The target is the UPF0235 protein A3F75_12855 from Betaproteobacteria, or possibly one domain of it. The site spans its N-terminus, several strands, and a helix and loops near its C-terminus.

Target sequence: MLSWYQTGGDGVTIHVHAQPGARRTEVIGLHGDCVKLRLASPPVDGKANACLIEFLARRLGVKRSQVTITRGTGSRRKTVFVAVARLQPAVLLEQEDEQA

The binder is a 121-residue nanobody that starts as: QVQLVESGGGLVQAGGSLRLSCAASGRTFNILLSGWFRQAPGKEREFVAVVETSGGSTDYAHSVKGRFTISRDNAKNTVYLQMNSLKPEDTAVYYCAVLKEVPSDENGKYWGQGTQVTVSS

Here is the predicted structure of the unmutated complex.
Amino acid sequence: MLSWYQTGGDGVTIHVHAQPGARRTEVIGLHGDCVKLRLASPPVDGKANACLIEFLARRLGVKRSQVTITRGTGSRRKTVFVAVARLQPAVLLEQEDEQA
Amino acid sequence: QVQLVESGGGLVQAGGSLRLSCAASGRTFNILLSGWFRQAPGKEREFVAVVETSGGSTDYAHSVKGRFTISRDNAKNTVYLQMNSLKPEDTAVYYCAVLKEVPSDENGKYWGQGTQVTVSS
Repeated sequence: MLSWYQTGGDGVTIHVHAQPGARRTEVIGLHGDCVKLRLASPPVDGKANACLIEFLARRLGVKRSQVTITRGTGSRRKTVFVAVARLQPAVLLEQEDEQA
Repeated sequence: QVQLVESGGGLVQAGGSLRLSCAASGRTFNILLSGWFRQAPGKEREFVAVVETSGGSTDYAHSVKGRFTISRDNAKNTVYLQMNSLKPEDTAVYYCAVLKEVPSDENGKYWGQGTQVTVSS
């Protein structure tokens, strides 16, 4: 079990440090016990959260409704729950293919 | 900032073993996570295994769990992948990656060049 996520019976909890205002949404490293992401969104209240949810749902292959920010909705440090058992969050570290 | 040099790939018969190595050099003190990914012909790159520098916590793709073991020698800044009970579907280019602590760095994710592993039946 890695420091930036915990697996439970009902799903996976992921610790995220999110930085809006980027040109592309991407994982860029770690920040403490969080995976650090840049978000292609304005640094505006709910837009960064929506961008994060969309990115995670796409990259993890789950529905948006299965991704919930349970803590830190107004903070760069967020706790995200994904209601899918046997999820492998380390797939987020794969290089994103943006050529298509 | 970080250079990754992979080695240990090759041709092996099904059921055999290989050990991959990835040596990191340069500004390596803040590497927090190391991992292996692979890309088979005609497929997308997929996660294989990761290990944390501190505490040595690991995770594995479901398809390799129990057969592959990732480990890290912190003194040498080298991550290993021991691959046992190899199958033809393990044939791929294997890539090493590291993630750094990124308080001020624009990009803290680095990739190696890849090493070919071919498992014949």

Numbering runs sequentially along each chain and follows no antibody scheme. Every verdict on binding comes from a prediction, and the structures are likewise computed rather than measured. Each mutant is made from, and compared with, the working design, meaning the best design so far.

Is the binder predicted to bind the target better with L33Y+S57V? No, far worse. In the starting binder, Leu33 of CDR1 rests against target Leu2, while Ser57 of CDR2 only grazes target Met1 and Leu2. The mutant cannot be placed reliably on the target. Tyrosine may be too bulky at position 33, but the two edits cannot be judged separately.

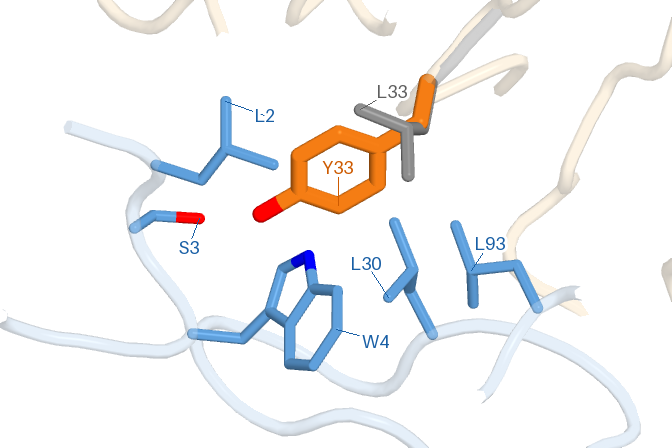
L33Y is overlaid on the earlier pose near target Leu2, Trp4 and Leu30, with the old side chain gray, the new one orange and target residues blue. Here and below, any dashes link polar atoms that lie close in one sampled model; some don't hold up in repeat predictions, and the text doesn't count them.

Is the D59V+V102W mutant predicted to bind more strongly? No, it appears to bind far more weakly. In CDR2, Val59 touches target Met1 and Leu2 but cannot make the aspartate's hydrogen bond to target Tyr5. In CDR3, Trp102 keeps the backbone pairing with target Leu30, yet loses valine's packing against target Ile28 and Gly29 and its backbone bond to Lys36. Either edit could be responsible.

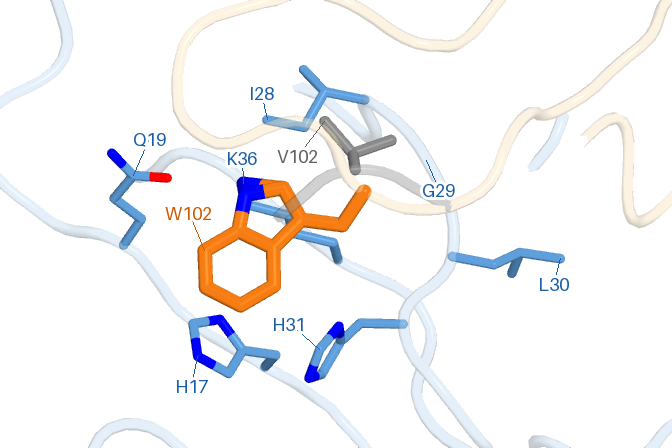
V102W is shown with target Ile28, Gly29, Leu30 and Lys36.

Is modelled binding enhanced by K109Q? No, it is greatly diminished. Lys109 in CDR3 hydrogen-bonds to the backbones of target Val27 and Leu93, linking a strand to the helix. Glutamine keeps only the bond to Leu93, which suggests that lysine's reach or positive charge matters here.

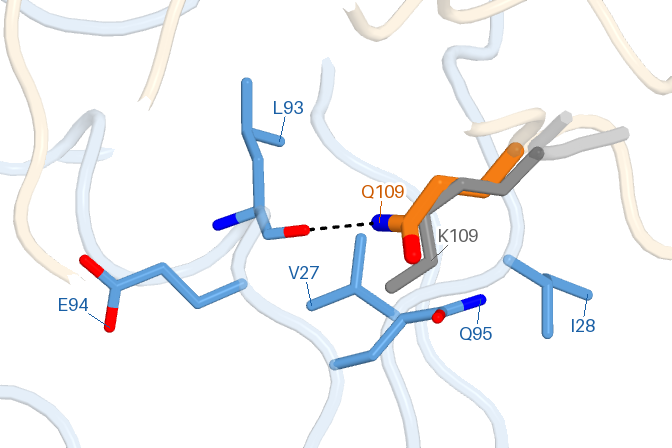
K109Q is shown with target Val27, Ile28 and Leu93.

What would you expect if E52T were applied to the binder? Expect much weaker binding. Glu52 in CDR2 lies against target Leu2 and Ser3 and hydrogen-bonds to both the side chain and backbone of that serine. With threonine, no dependable binding arrangement emerges, probably because the shorter side chain cannot make the same bonds.

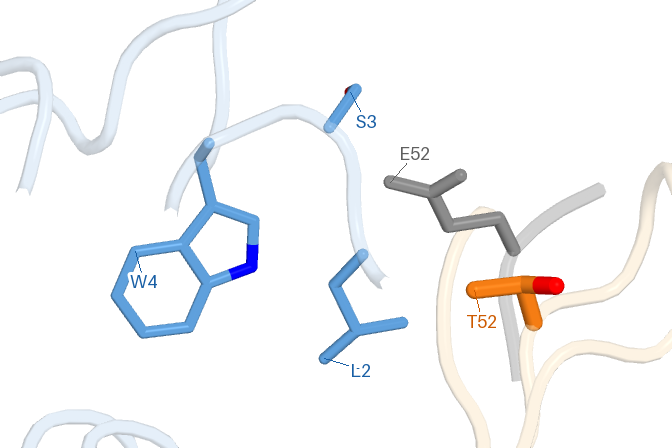
E52T is shown with target Leu2, Ser3 and Trp4.

True or false: L32K+S104G would boost the binder's predicted affinity. True, it goes up. Lys32 in CDR1 leans on target Leu30 as leucine does, presumably through its hydrocarbon stem. In CDR3, Ser104 has no lasting contact, whereas Gly104 makes a backbone hydrogen bond to target Lys36, perhaps because glycine lets the loop bend more freely. Binder Val50 also gains contact with target Ala90. Neither edit can take sole credit, and both enter the working design.

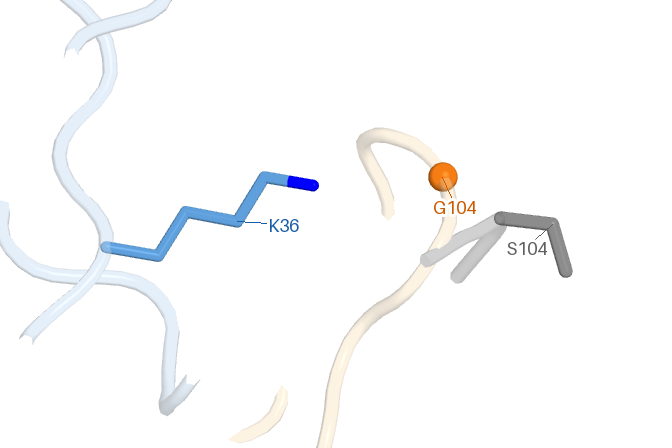
S104G is shown with target Lys36.

What happens to computed binding if we go with L99F? It improves. Leu99 in CDR3 touches target Gly29, Leu30 and Leu93, while Phe99 keeps only Leu93, and binder Val102 gains a backbone hydrogen bond to target His31. The ring may fit better against the helix, but the contacts alone do not explain the gain. L99F joins the working design.

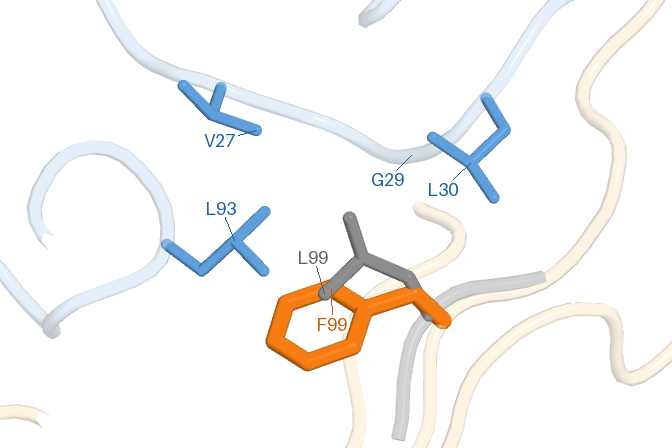
L99F is shown with target Val27, Gly29, Leu30 and Leu93.

Does the binder bind better in the model with D59E+G108Y? No, far worse. Binder Glu59 stays against target Leu2 but loses the hydrogen bond to Tyr5. In CDR3, Tyr108 trades glycine's backbone pairing with target Ile28 for packing along target Val27 to Gly29, and binder Lys100 loses its pairing with target Leu30. The added packing seems a poor substitute for these hydrogen bonds.

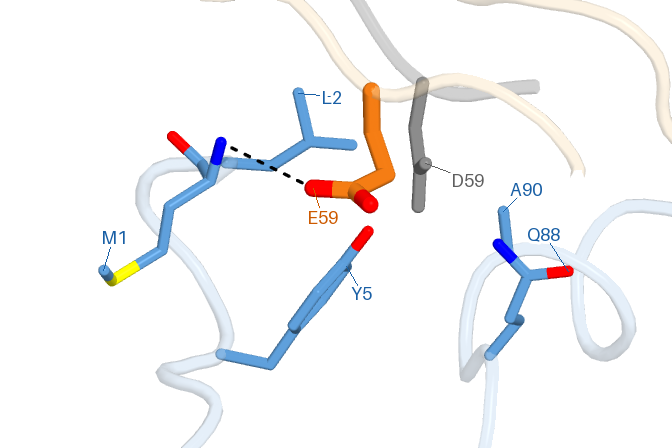
D59E is shown with target Met1, Leu2, Tyr5 and Gln88.

Is the E101L+K109L mutant predicted to bind more strongly? No, it appears far weaker. In the working design, Glu101 hydrogen-bonds to the backbone of target Gly32, and binder Lys109 to that of target Val27. Leucine side chains can make neither bond, which may be why the mutant finds no convincing position on the target.

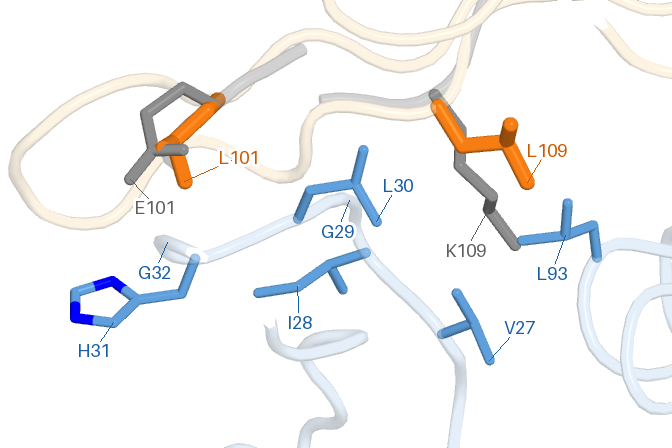
E101L+K109L is overlaid on the earlier pose near target Val27, Ile28, His31 and Gly32.

Is predicted binding enhanced by L33K+D105S? No, it is sharply diminished. Binder Leu33 contacts target Leu2, and Asp105 in CDR3 bonds through its backbone to target Arg38. The mutant's placement is too uncertain to give new contacts. A charge beside the nonpolar target Leu2 is a plausible cost, though losing the aspartate may also matter.

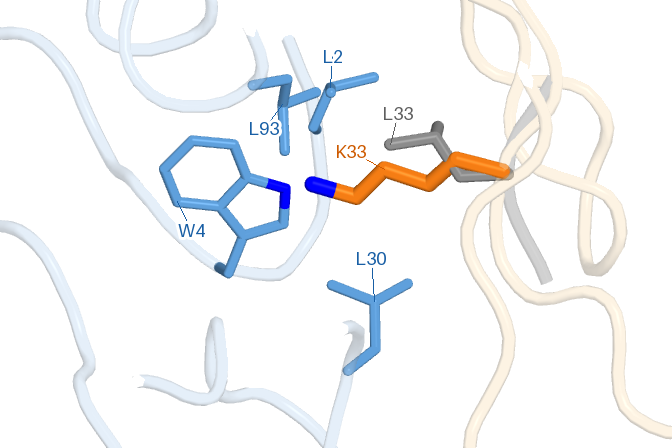
L33K is overlaid on the earlier pose near target Leu2, Trp4, Leu30 and Leu93.

What would you expect from F99P+V102K? Expect much weaker binding. Binder Phe99 normally meets target Leu93, while binder Val102 sits against target Ile28 and Lys36. The model offers no trustworthy complex for the mutant. Proline may distort CDR3, and the new lysine may be repelled by target Lys36.

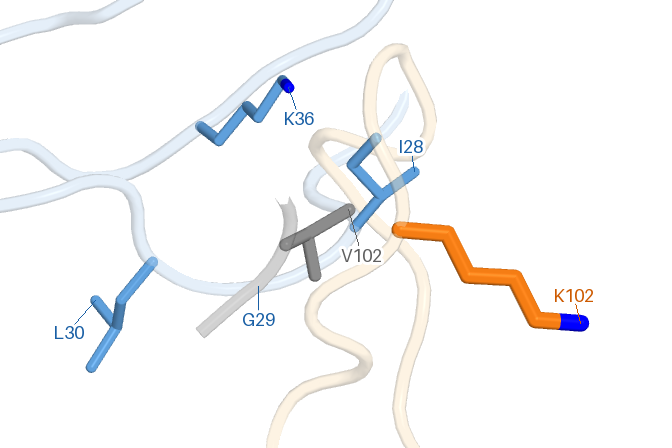
V102K is overlaid on the earlier pose near target Ile28, Leu30 and Lys36.

True or false: V102I+G108Y would raise the computed affinity. False; it falls steeply. Although isoleucine is only slightly larger than valine, binder residue 102 loses all its steady contacts, including the pairing with target Leu30. Binder Tyr108 again lies along target Val27 to Gly29 without glycine's backbone bond to Ile28. Both Tyr108 mutants fare badly, so the ring may displace the loop, though neither tests it alone.

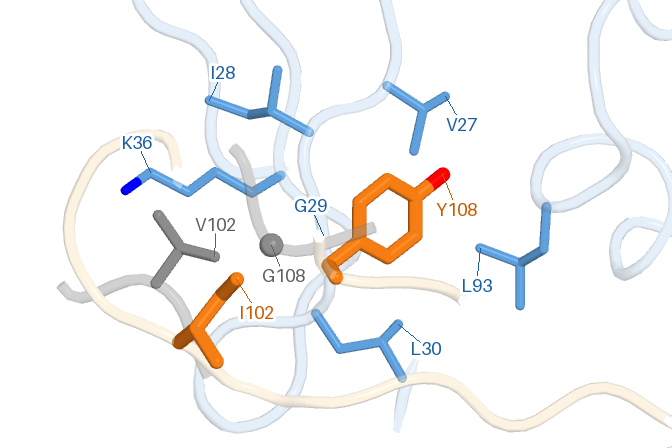
V102I+G108Y is shown with target Val27, Ile28, Gly29, Leu30 and Lys36.

What happens to predicted binding if we go with E52S+K109Y? It gets much weaker. The edits remove the glutamate that bonds to target Ser3 and the lysine that bonds to target Val27, and the mutant has no reliable docking position. This fits the earlier losses from changing either binder residue alone.

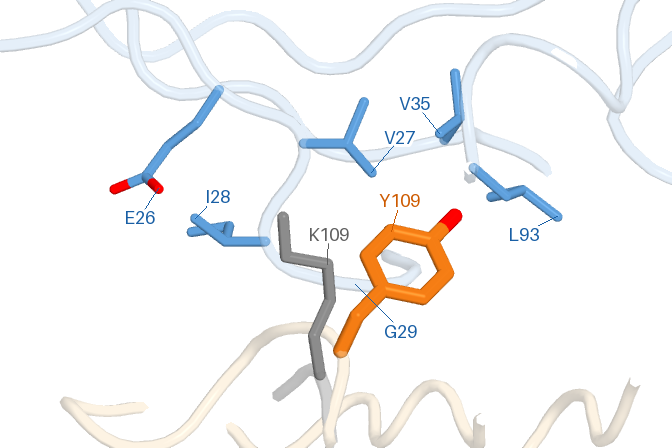
K109Y is overlaid on the earlier pose near target Glu26, Val27, Ile28 and Leu93.

Is the binder expected to bind better with V102G+G104D? No, worse. Binder Asp104 touches target Gln19 and forms salt bridges with target Lys36 and Arg76, where glycine offers a backbone bond to Lys36. Binder Gly102, however, gives up valine's packing and its backbone bonds to target Leu30 and His31. The new charge pairs apparently do not cover that loss.

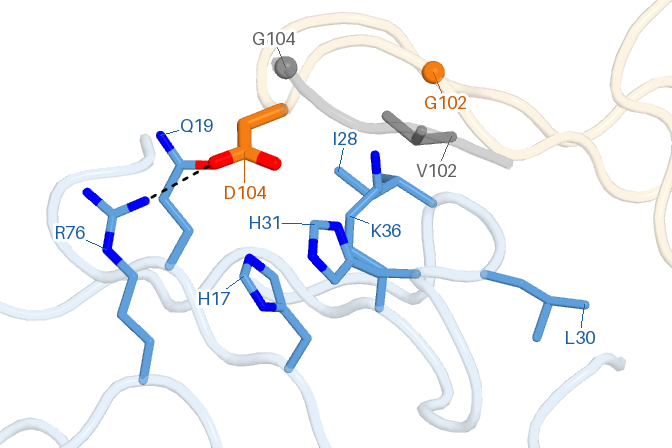
V102G+G104D is shown with target Gln19, Ile28, Leu30, Lys36 and Arg76.

Is the D59E+D105E mutant predicted to bind more strongly? No, it appears comparable. This time binder Glu59 keeps the hydrogen bond to target Tyr5 and adds others to Met1 and Gln88, while binder Glu105 reaches target Gln19. Bonds from binder His62 to target Arg86 and from binder Val102 to target His31 disappear, so gains and losses may cancel. Neither edit is kept, but the result casts further suspicion on G108Y in the earlier D59E+G108Y mutant.

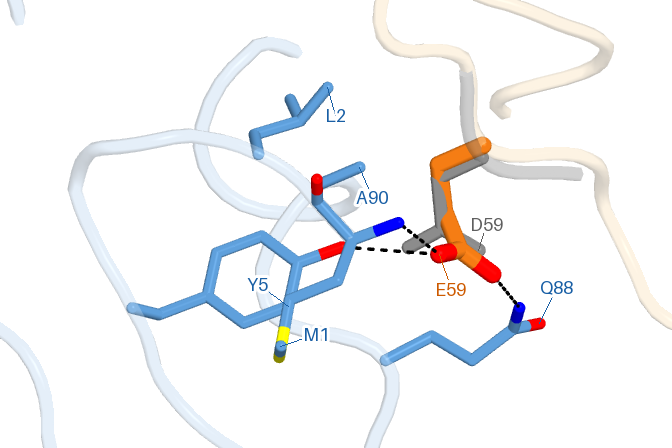
D59E is shown with target Met1, Leu2, Tyr5 and Gln88.

Is computed binding enhanced by N107D? No, it is essentially unaltered. Asn107 in CDR3 only brushes target Ile28 and Arg38. Aspartate brings a negative charge near target Glu26, and binder Trp111 loses a hydrogen bond to target Gln95. Position 107 may be exposed enough for water to soften the repulsion. The working design stays as it is.

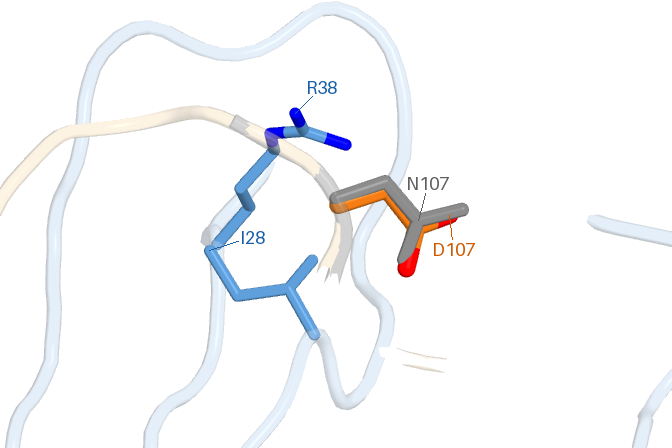
N107D is shown with target Ile28 and Arg38.

What would you expect if S57A+E106Y were applied? Expect roughly unchanged binding. Before and after, binder residue 57 merely skims target Met1 and Leu2, and binder residue 106 does the same at target Ile28 and Arg38, so both seem peripheral. Binder Leu33 gains contact with target Leu30, and binder Lys109 a salt bridge with target Glu26, without evident benefit. These edits are not carried forward.

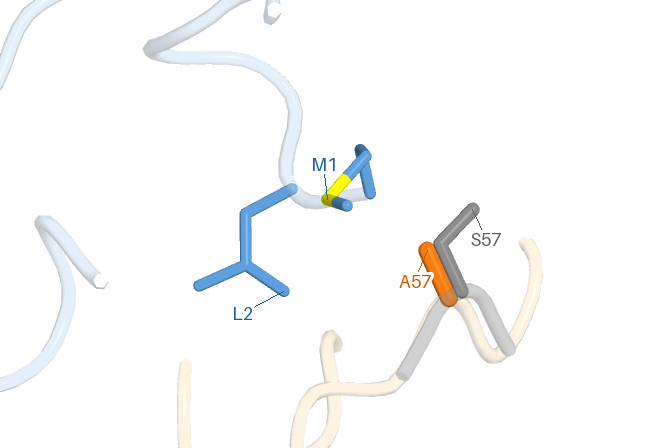
S57A is shown with target Met1 and Leu2.

True or false: F99M+G108I would boost predicted affinity. False; it drops a long way. The working design has Phe99 against target Leu93 and Gly108 paired with target Ile28, but the mutant cannot be positioned with any certainty. As with tyrosine, a bulky residue at binder position 108 may obstruct the backbone pairing, although losing the phenylalanine ring could contribute.

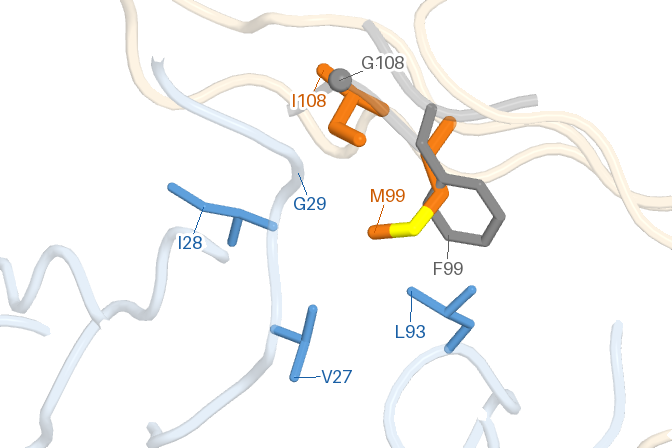
F99M+G108I is shown with target Val27, Ile28, Gly29 and Leu93.

What happens to modelled binding if we go with G104P? It gets far weaker. Binder Pro104 loses glycine's backbone bond to target Lys36 and makes only glancing contacts. Nearby, binder Val102 loses its packing against target Ile28 and Lys36 and its bond to His31. Proline's rigid ring probably forces a loop shape that fits the target poorly.

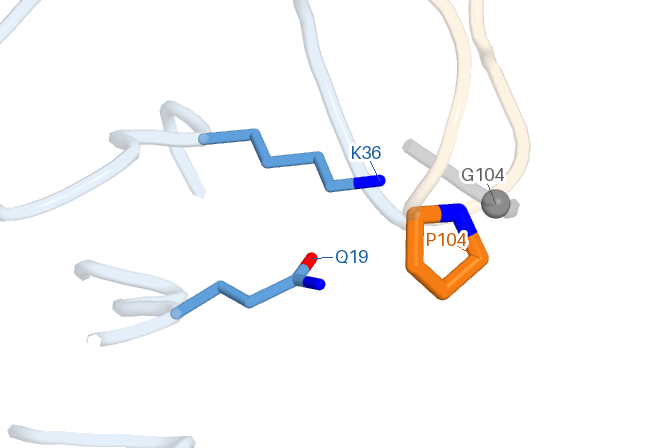
G104P is shown with target Gln19 and Lys36.

Is the binder predicted to bind better with L33V+N107D? Yes, better. Binder Val33 touches both target Leu2 and Leu30, where leucine touches only Leu2. Binder Asp107 again sits near the like charge of target Glu26, which gains a salt bridge with binder Lys109. Since N107D alone changes little, the gain probably comes from L33V, at least in this pairing. The compact valine may fit more comfortably, but the new contacts are not a full explanation, because S57A+E106Y gains similar ones without benefit. Both edits are kept.

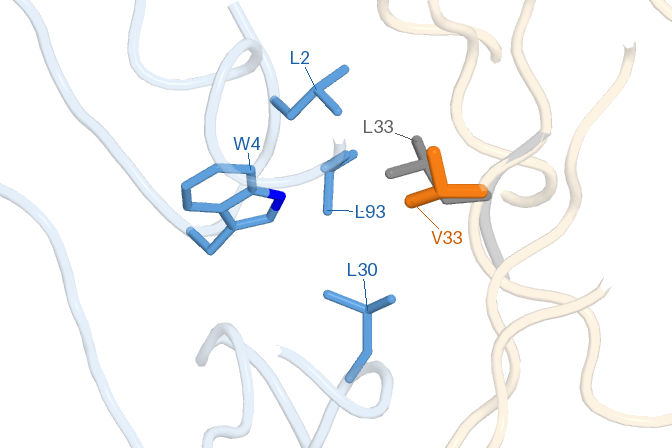
L33V is shown with target Leu2, Trp4, Leu30 and Leu93.

The best design overall carries L32K+L33V+L99F+S104G+N107D. It is predicted to bind far better than the starting design, and its interface is modelled with confidence.

Its sequence is: QVQLVESGGGLVQAGGSLRLSCAASGRTFNIKVSGWFRQAPGKEREFVAVVETSGGSTDYAHSVKGRFTISRDNAKNTVYLQMNSLKPEDTAVYYCAVFKEVPGDEDGKYWGQGTQVTVSS

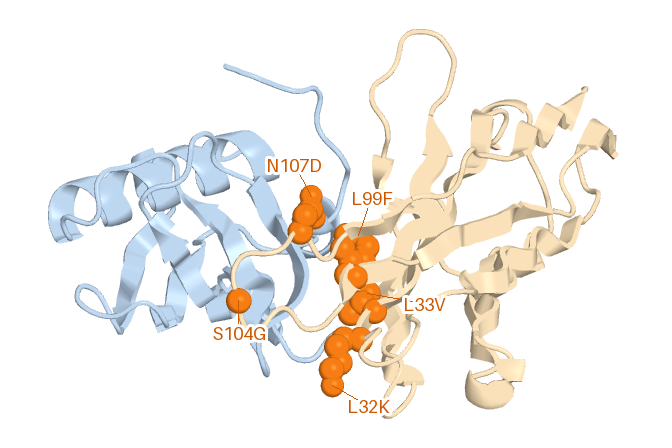
The final complex is shown with the target pale blue, the binder pale orange and the side chains that differ from the start as orange spheres.

For this target, the predictions favor a CDR3 whose backbone lies along the target's strands, with binder Lys100 and Val102 bonded to target Leu30, binder Gly108 to target Ile28, and binder Gly104 to target Lys36. That argues for valine at 102 and glycine at 104 and 108. Around the nonpolar target residues Leu2, Leu30 and Leu93, they favor a compact hydrophobic side chain at binder position 33 and phenylalanine at 99.

They also favor long, charged side chains at two anchors: binder Glu52 for target Ser3, and binder Lys109 for target Glu26 and Val27. An acidic residue at binder position 59 can supply the bond to target Tyr5. The binder's framework residues Phe37, Arg45, Phe47, Tyr60, His62 and Trp111 cover the target's helix and flanking loops, although no edit tests them, while binder positions 57, 106 and 107 accept at least some change.

The predictions argue against shortening Glu52, replacing Lys109 or putting proline at 104. On the less direct evidence of paired edits, they also discourage bulk or charge at 33, replacing Val102, and large side chains at 108. Extra packing or salt bridges bring no predicted gain in the mutants that also lose backbone pairing with the target's strand.